Biochemist: The target is a Roadblock/LAMTOR2 domain-containing protein from a Candidatus Helarchaeota archaeon. Its sequence is MSYDDLVNNIMTQNPSITAIAIESNGSIIYQTSNWDLSGDLSSVIGIWSSSQGGGSLNIQGIKYICLEVIPERLIATNVKGQGHIVAFKGNSGNRIITYVSPDGDTRGALAVLTELAAYF

Our starting antibody Fv, numbered sequentially along each chain, is VH: QVQLVQSGAEVKKPGASVKLSCKASGYTFALRFINWVRQAPGQGLEWIGRIHAKYDYTSYAQKFQGRATLTADESTSTAYMELSSLRSEDTAVYFCARRGDGSYSTGFAYWGQGTLVTVSS VL: DIQMTQSPSSLSASVGDRVTITCRASQSVSSVLNWYQQKPGKAPKLLIYAASRLQSGVPSRFSGSGSGTDFTLTISSLQPEDFATYYCQQGKRLPLTFGQGTKVEIK

Modelled complex:
């Protein structure tokens, strides 16, 4: 499966999604060239897998406060208006982690990821 | 098999509202957008908007913002489109449609049969 | 809004002819361009998606090409069931927009 086609489809359907990474079994298997989550991935997965639900993430030096953390998805936002993180678990168990621009709608991002969940 | 089955034809007077339905089957309704497209007699196709039932997320073409209202009922797998303040130029066949399957599918592969709305005095 | 302009608005052709329909977008839609066939009283039928990909169940005489702003639908050998109206549609940006249509008629 080509993740380039999937990622292009996601960003086309929601242009507020401007960076994407895809994780499988604790490793980055795809990421857009404008984003490198390799140093942050373990903490993101740790928060997502935690039974405590919530907390904060740091991704490339920007802090995001978790608004929703459940097994299927994670939503976090930067309180200084520097954007949002919207992440979703696909049907195969791979996780897609997206950056959403400050003016973007995180529910719109979830809708697109959910529609394409069969493909990651 | 994916099916979209729409409500029957409507005749309305100017100024009234109409609420059309689109019942989906053959897939998980809540997880996919339902799009609404209309076609006036002898004219082309015009996108109205779309709704994602699970997140109650809607988008509208600017022309319909404020007049069209999209809703969905997950329990009955039914999408609704309400159009208010009807005028004669709203006479059209109204379709619901869903994108095809596939990671790169961008077109509407599934369409309802269409509902004719006639607005006349 | 992205305006989609089809050319020609109508054409007359005979069975067996090669038919070419073009679609121009007012700004780039990358490859996010779809083609539909519509017969009177029926819903549109998807033929081509992503500019050049053939929808399942669509005969191979239909093909699509192009990217950016200029796109072409080709029917390599027109069949009696192909007399219909054809629409292009961009899926790149909301609002989604369609071309005005191209009616293909019997000569």
């Amino acid at each position: 499966m080509s993740y380039d086609d999937l990622v292009n489809n996601i960003m086309t359907q929601n242009p507020s999604i401007t960076a994407i990474a895809i994780e499988s079994n604790g490793s980055i298997i795809y990421q857009t060239s404008n984003w490198d989550l390799s140093g942050d991935l373990s903490s993101v997965i740790g928060i997502w897998s935690s039974s405590q639900g919530g907390g904060s993430l740091n991704i490339q030096g920007i802090k995001y406060i978790c608004l929703e953390v459940i097994p299927e998805r994670l939503i976090a936002t930067n309180v200084k208006g520097q954007g949002h993180i919207v992440a979703f678990k696909g049907n195969s168990g791979n996780r897609i982690i997206t950056y959403v621009s400050p003016d973007g709608d995180t529910r719109g991002a979830l809708a697109v990821l959910t529609e394409l969940a069969a493909y990651f | 098999q994916v099916q979209l089955v729409q409500s029957g034809a409507e005749v309305k007077k100017p100024g009234a509202s109409v609420k059309l339905s689109c019942k989906a089957s053959g897939y998980t309704f809540a997880l996919r957008f339902i799009n609404w497209v209309r076609q006036a007699p002898g004219q082309g196709l015009e996108w109205i908007g779309r709704i994602h039932a699970k997140y109650d997320y809607t988008s509208y073409a600017q022309k319909f913002q404020g007049r069209a209202t999209l809703t969905a009922d997950e329990s009955t797998s039914t999408a609704y489109m309400e159009l208010s303040s009807l005028r004669s130029e709203d006479t059209a066949v109204y379709f619901c449609a869903r994108r095809g399957d596939g990671s790169y599918s961008t077109g509407f592969a599934y369409w309802g049969q269409g509902t004719l709305v006639t607005v006349s005095s | 809004d992205i305006q989609m302009t089809q050319s020609p608005s109508s054409l007359s052709a005979s069975v067996g002819d090669r038919v070419t329909i073009t679609c121009r977008a007012s700004q780039s839609v990358s490859s996010v361009l779809n083609w539909y066939q519509q017969k009177p009283g029926k819903a549109p039928k998807l033929l081509i998606y992503a500019a050049s990909r053939l929808q399942s169940g669509v005969p191979s005489r239909f093909s699509g090409s192009g990217s950016g702003t200029d796109f072409t639908l080709t029917i390599s050998s027109l069949q009696p069931e192909d007399f219909a109206t054809y629409y292009c549609q961009q899926g790149k940006r909301l609002p989604l927009t369609f071309g005005q249509g191209t009616k293909v008629e019997i000569k």

What does the site look like?

Structural biologist: It is mostly helical, spanning D5 to Q13 and R107 to L116, with loop residues D105 and Y119 and strand residues R73 and F88 alongside. Antibody residues are labelled heavy or light; unlabelled ones are the target's. All structures and binding outcomes here are computed, not measured.

Biochemist: Heavy Y57 in CDR-H2 rests on D105, R107 and G108, and heavy S105 in CDR-H3 grazes N9. Does heavy Y57R/S105G raise, lower or preserve predicted binding?

Structural biologist: It lowers it sharply. The arginine forms a salt bridge with D105 and lies against G108 and A111, while the glycine still grazes N9. Losing the ring against R107 or loosening CDR-H3 may outweigh the new charge pair.

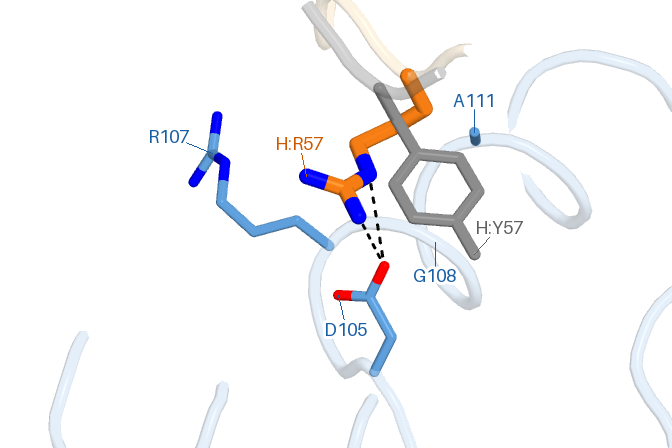
Heavy Y57R, old side chain gray and new orange, with target D105, R107, G108 and A111 in blue. Dashes in these pictures mark polar contacts in a single prediction; only those that persist from model to model count as bonds in the text.

Biochemist: Light V32 in CDR-L1 sits against T12. Does light V32I retain, exceed or fall short of the predicted binding of the incumbent, our best design so far?

Structural biologist: It falls short. Although larger, isoleucine only brushes T12, suggesting that valine's shape fits better.

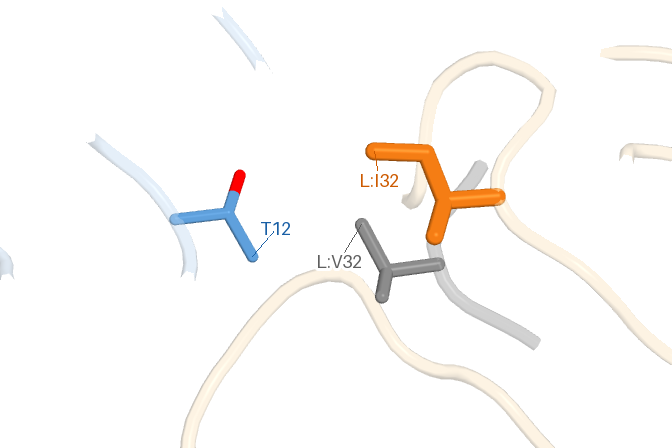
Light V32I beside target T12.

Biochemist: In CDR-H3, heavy R99 hydrogen-bonds to N9, touches Q13 and pairs with E115; heavy T106 skims N9. Would heavy R99S/T106R make a stronger or weaker predicted binder?

Structural biologist: Much weaker, with no dependable placement on the target. An arginine elsewhere in the loop apparently cannot replace the original salt bridge, though either mutation could be responsible.

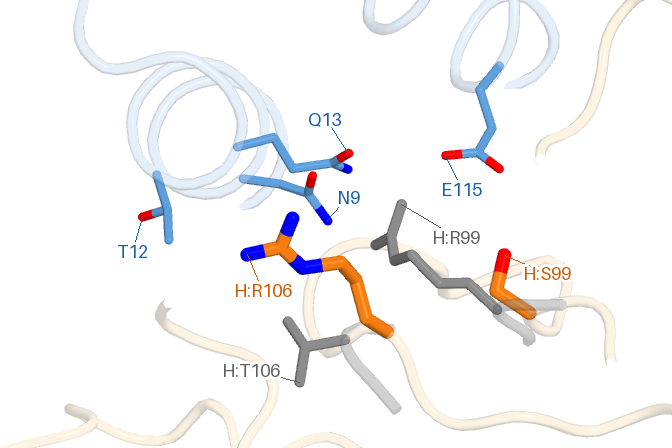
Heavy R99S/T106R with target N9, T12, Q13 and E115.

Biochemist: Heavy F33 in CDR-H1 contacts A111, and its backbone bonds to E115, the partner of heavy R99. Should I expect heavy F33N/R99H to leave binding intact or change it?

Structural biologist: Expect a large change for the worse. The pose becomes uncertain. Histidine is shorter than arginine and mostly neutral, so probably serves E115 poorly, but the lost phenyl ring may also matter.

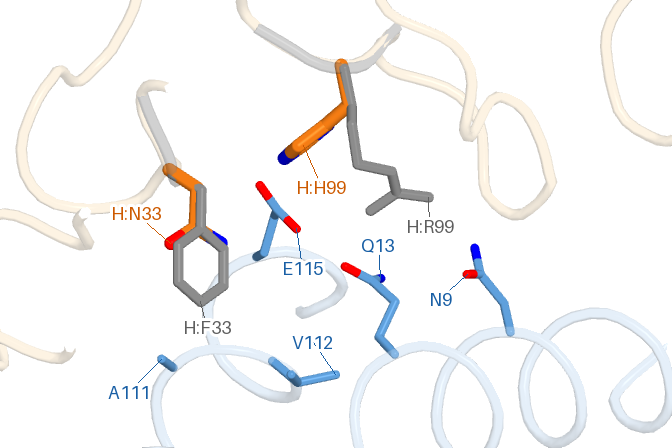
Heavy F33N/R99H laid onto the earlier pose, with target N9, Q13, A111, V112 and E115.

Biochemist: The backbone of heavy G102 in CDR-H3 hydrogen-bonds to Y119. Is modelled complex formation favoured or disfavoured by heavy G102L?

Structural biologist: Strongly disfavoured, and no reliable complex emerges. Leucine may crowd this close backbone approach.

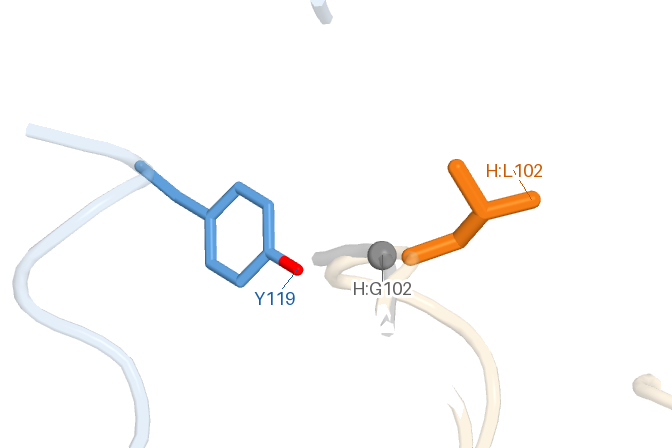
Heavy G102L beside target Y119.

Biochemist: Does the smaller heavy G102A, at that same Y119 contact, raise, lower or preserve predicted binding?

Structural biologist: It lowers it greatly, again leaving the pose unresolved. Since even a methyl group is costly, I infer that the loop needs glycine's tiny size or unusual backbone angles.

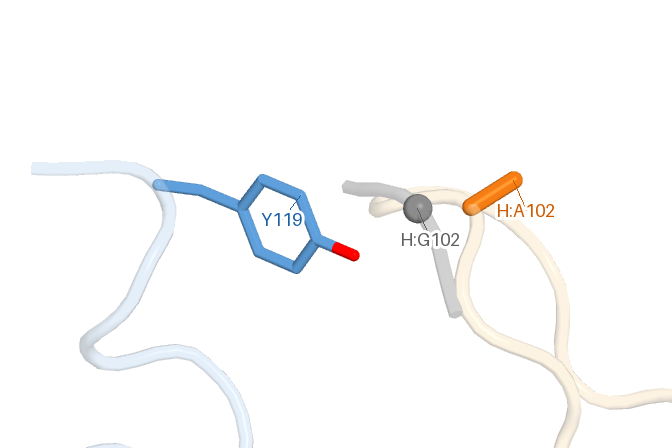
Heavy G102A beside target Y119.

Biochemist: Heavy L31 in CDR-H1 touches T114. Heavy H52 in CDR-H2 touches A111 and T114 and bonds to A111's backbone. How does heavy L31Y/H52P compare with the incumbent?

Structural biologist: Its predicted binding falls far short, with no trustworthy contacts to inspect. Proline cannot donate that hydrogen bond and may distort the loop, although the bulky tyrosine could contribute.

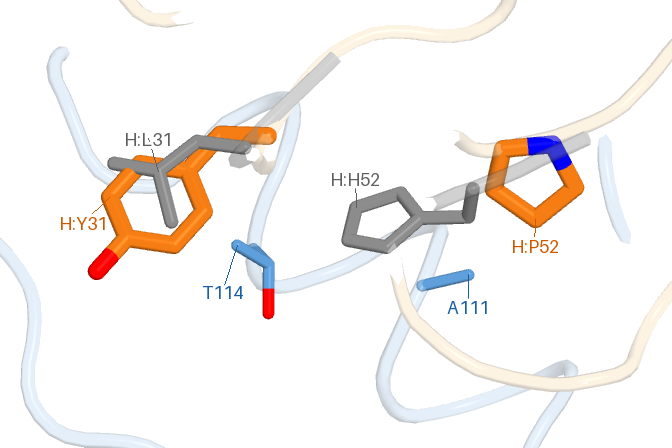
Heavy L31Y/H52P with target A111 and T114.

Biochemist: Heavy S103 in CDR-H3 meets L6 and Y119, its backbone bonding to N9; light K92 in CDR-L3 skims T12. Is heavy S103M with light K92F a stronger or weaker predicted binder?

Structural biologist: Weaker. Methionine keeps those contacts and adds M1 and D5, and phenylalanine settles against T12, but light R53 loses its salt bridge to D5. The added bulk may shift neighbouring interactions.

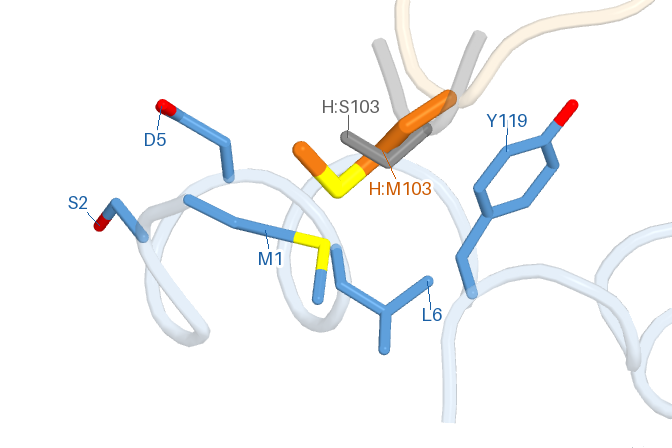
Heavy S103M with target M1, S2, D5, L6 and Y119.

Biochemist: With heavy L31 against T114 and heavy S105 just reaching N9, should I expect heavy L31D/S105P to leave binding intact or change it?

Structural biologist: Expect a large change for the better; this becomes the incumbent. Aspartate still meets T114, proline rests on N9, and the backbone of heavy Y104 gains a hydrogen bond to N9. Heavy K54 also no longer sits near the like-charged R73. Proline may hold CDR-H3 in a useful shape, but I cannot divide the credit.

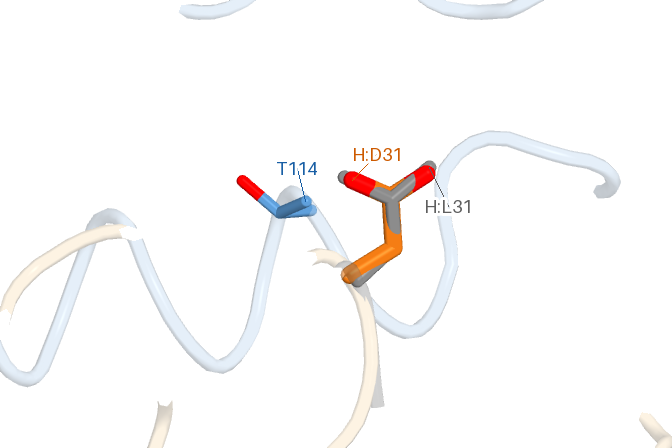
Heavy L31D beside target T114.

Biochemist: Heavy Y55 in CDR-H2 now covers L110 and A111, bonding to T114 and, through its backbone, R107. Heavy G102 still bonds to Y119. Does heavy Y55D/G102R favour or disfavour the modelled complex?

Structural biologist: It strongly disfavours it, and no clear pose results. Losing the glycine could suffice, as before, and a charge beside nonpolar L110 probably adds a penalty.

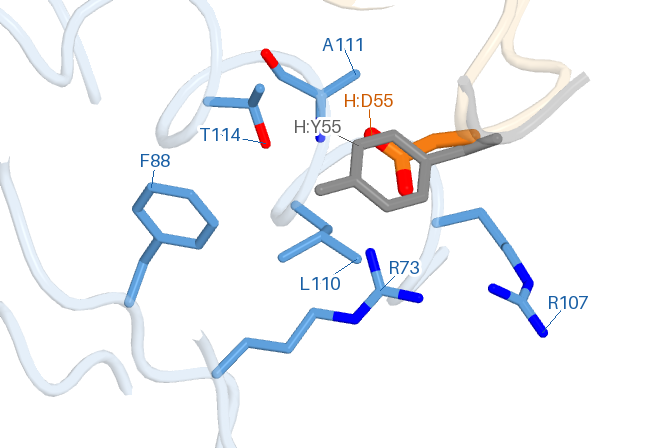
Heavy Y55D with target R73, F88, R107, L110, A111 and T114.

Biochemist: Heavy R99 retains its salt bridge to E115. Does heavy R99P raise, lower or preserve predicted binding?

Structural biologist: It lowers it steeply, and the antibody cannot be placed reliably. Proline removes the charge and restricts the backbone. Every replacement tried here is consistent with a need for arginine.

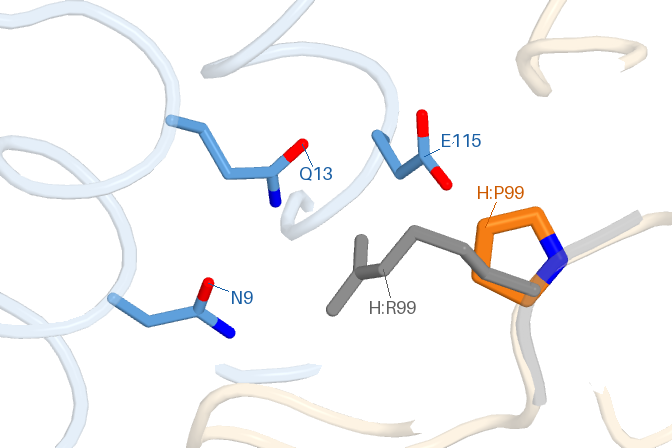
Heavy R99P with target N9, Q13 and E115.

Biochemist: Heavy Y57 lies over D105, R107 and G108, while light G91 in CDR-L3 brushes T12. Does heavy Y57W with light G91N retain, exceed or fall short of the incumbent's predicted binding?

Structural biologist: It falls far short. Tryptophan keeps R107 and G108 and hydrogen-bonds to D105, asparagine still brushes T12, and heavy F33 gains V112. These contacts do not explain the loss.

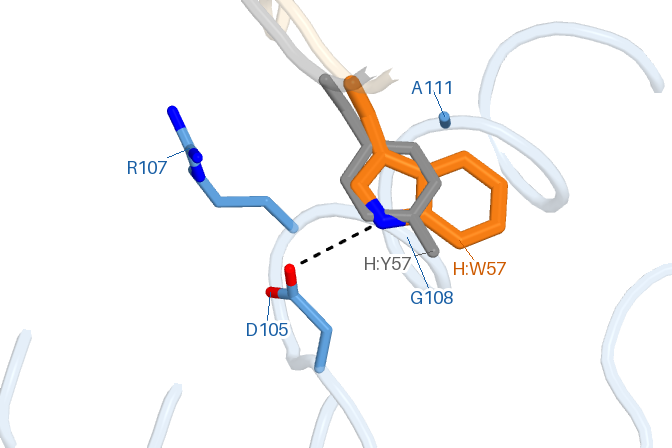
Heavy Y57W with target D105, R107, G108 and A111.

Biochemist: Heavy Y104 in CDR-H3 leans on D5 and hydrogen-bonds to it, while its backbone bonds to N9. Would heavy Y104L be a stronger or weaker predicted binder?

Structural biologist: Stronger, so it is carried forward. Leucine keeps the D5 packing and the N9 bond. The hydrogen bond to D5 seems dispensable, and a smaller side chain may fit more easily.

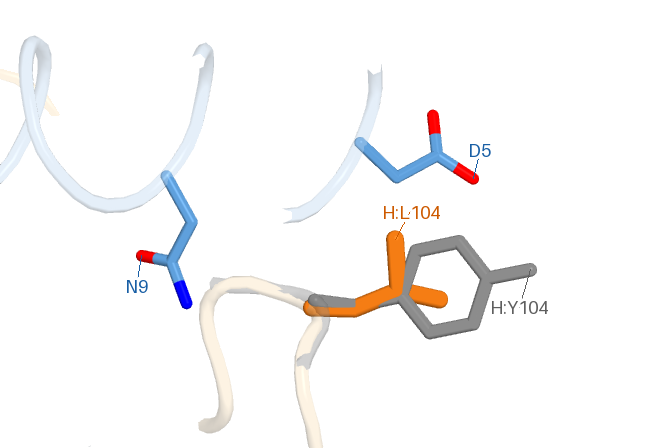
Heavy Y104L with target D5 and N9.

Biochemist: Light V32 still rests on T12. Should I expect light V32S to leave binding intact or change it?

Structural biologist: Expect it to become much worse. Serine hardly reaches T12, although heavy R50 gains a hydrogen bond to Q13's backbone. Taken with isoleucine, this suggests a nonpolar contact sized for valine.

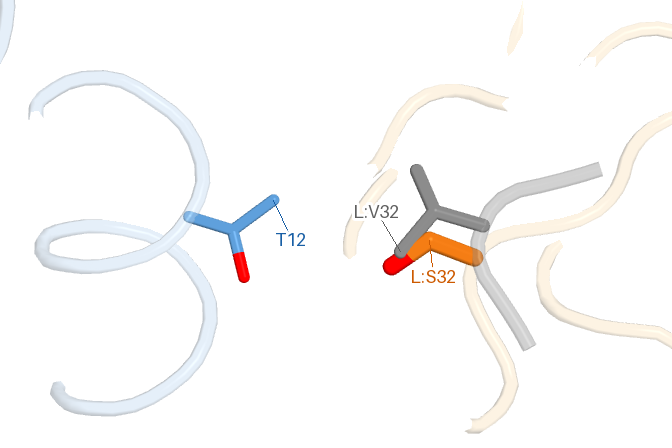
Light V32S beside target T12.

Biochemist: Heavy H52 now simply touches A111 and T114; heavy S103 meets L6 and Y119 and bonds to N9. Is modelled complex formation favoured or disfavoured by heavy H52F/S103V?

Structural biologist: Favoured, giving a new incumbent. Both keep their contacts, with phenylalanine adding E115 and valine adding D5. Heavy R99 gains a hydrogen bond to Q13, while heavy Y55 loses its backbone bond to R107. Fuller nonpolar packing is the likely benefit, though neither mutation is tried alone.

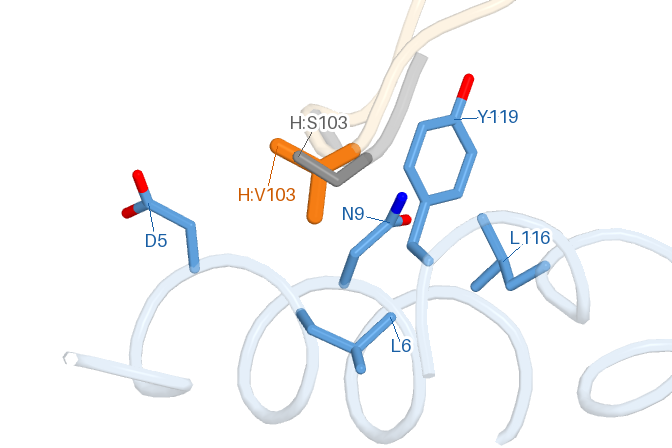
Heavy S103V with target D5, L6, N9, L116 and Y119.

Biochemist: Heavy F52 spans A111, T114 and E115; heavy Y55 covers R107, L110 and A111 and bonds to T114. Does heavy F52V/Y55I raise, lower or preserve predicted binding?

Structural biologist: It lowers it substantially. Valine reaches only A111. Isoleucine keeps L110 and A111 and makes a backbone bond to R107, but has no hydroxyl for T114. Neighbouring contacts shift too, with heavy K54 replacing heavy D31 against T114. The two rings probably cover this helix better than short, branched side chains.

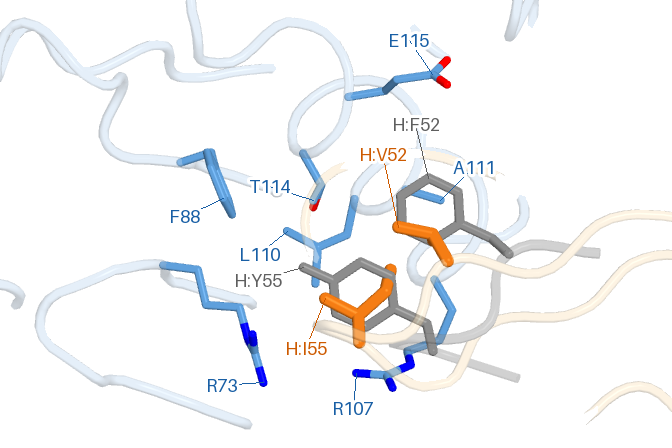
Heavy F52V/Y55I with target R107, L110, A111, T114 and E115.

Biochemist: Heavy R32 in CDR-H1 lies against E115 in a salt bridge, and light V32 contacts T12. Does heavy R32T with light V32A retain, exceed or fall short of the incumbent's predicted binding?

Structural biologist: It falls far short. Threonine only grazes E115, and alanine makes no consistent contact. Heavy R99 still touches E115 but loses that salt bridge and its Q13 bond. Removing both charge pairs is probably costly, as may be uncovering T12.

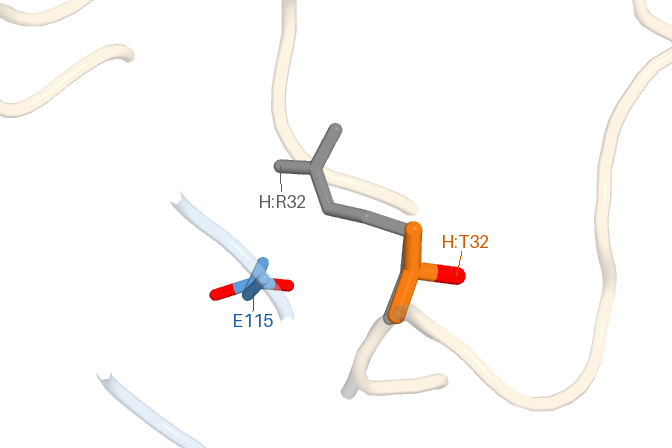
Heavy R32T beside target E115.

Biochemist: Which design is best overall?

Structural biologist: Heavy L31D/H52F/S103V/Y104L/S105P, with the light chain unchanged. It has a confidently modelled interface and is predicted to bind far better than the start. Its sequence is VH: QVQLVQSGAEVKKPGASVKLSCKASGYTFADRFINWVRQAPGQGLEWIGRIFAKYDYTSYAQKFQGRATLTADESTSTAYMELSSLRSEDTAVYFCARRGDGVLPTGFAYWGQGTLVTVSS VL: DIQMTQSPSSLSASVGDRVTITCRASQSVSSVLNWYQQKPGKAPKLLIYAASRLQSGVPSRFSGSGSGTDFTLTISSLQPEDFATYYCQQGKRLPLTFGQGTKVEIK

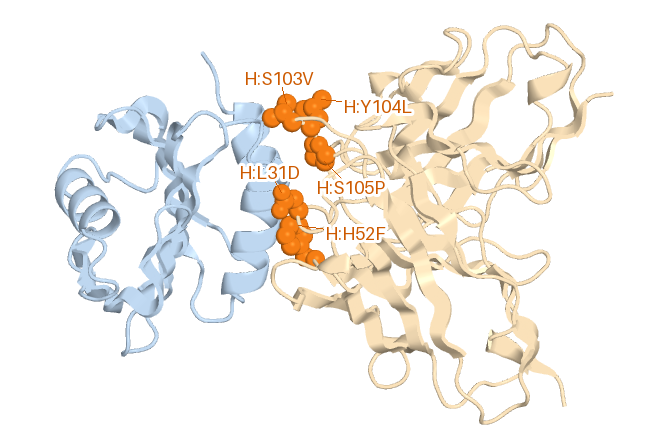
The final complex, target pale blue and antibody pale orange, with mutated side chains as orange spheres.

Biochemist: So what does this target want from a binder?

Structural biologist: The predictions favour arginines at heavy 32 and 99 pairing with E115, and aromatic rings along the R107 to E115 helix: phenylalanine at heavy 33 and 52, tyrosine at heavy 55 and 57. In CDR-H3 they favour heavy G102 against Y119, followed by nonpolar heavy V103, L104 and P105 over D5, L6 and N9, with backbone bonds to N9. Light V32 suits T12, and heavy D31 is accommodated at T114. Among the gains, only heavy Y104L is isolated.

They argue against replacing heavy G102 or R99, resizing light V32, or stripping the CDR-H2 rings. Extra bulk or a new polar bond is no guarantee of better predicted binding.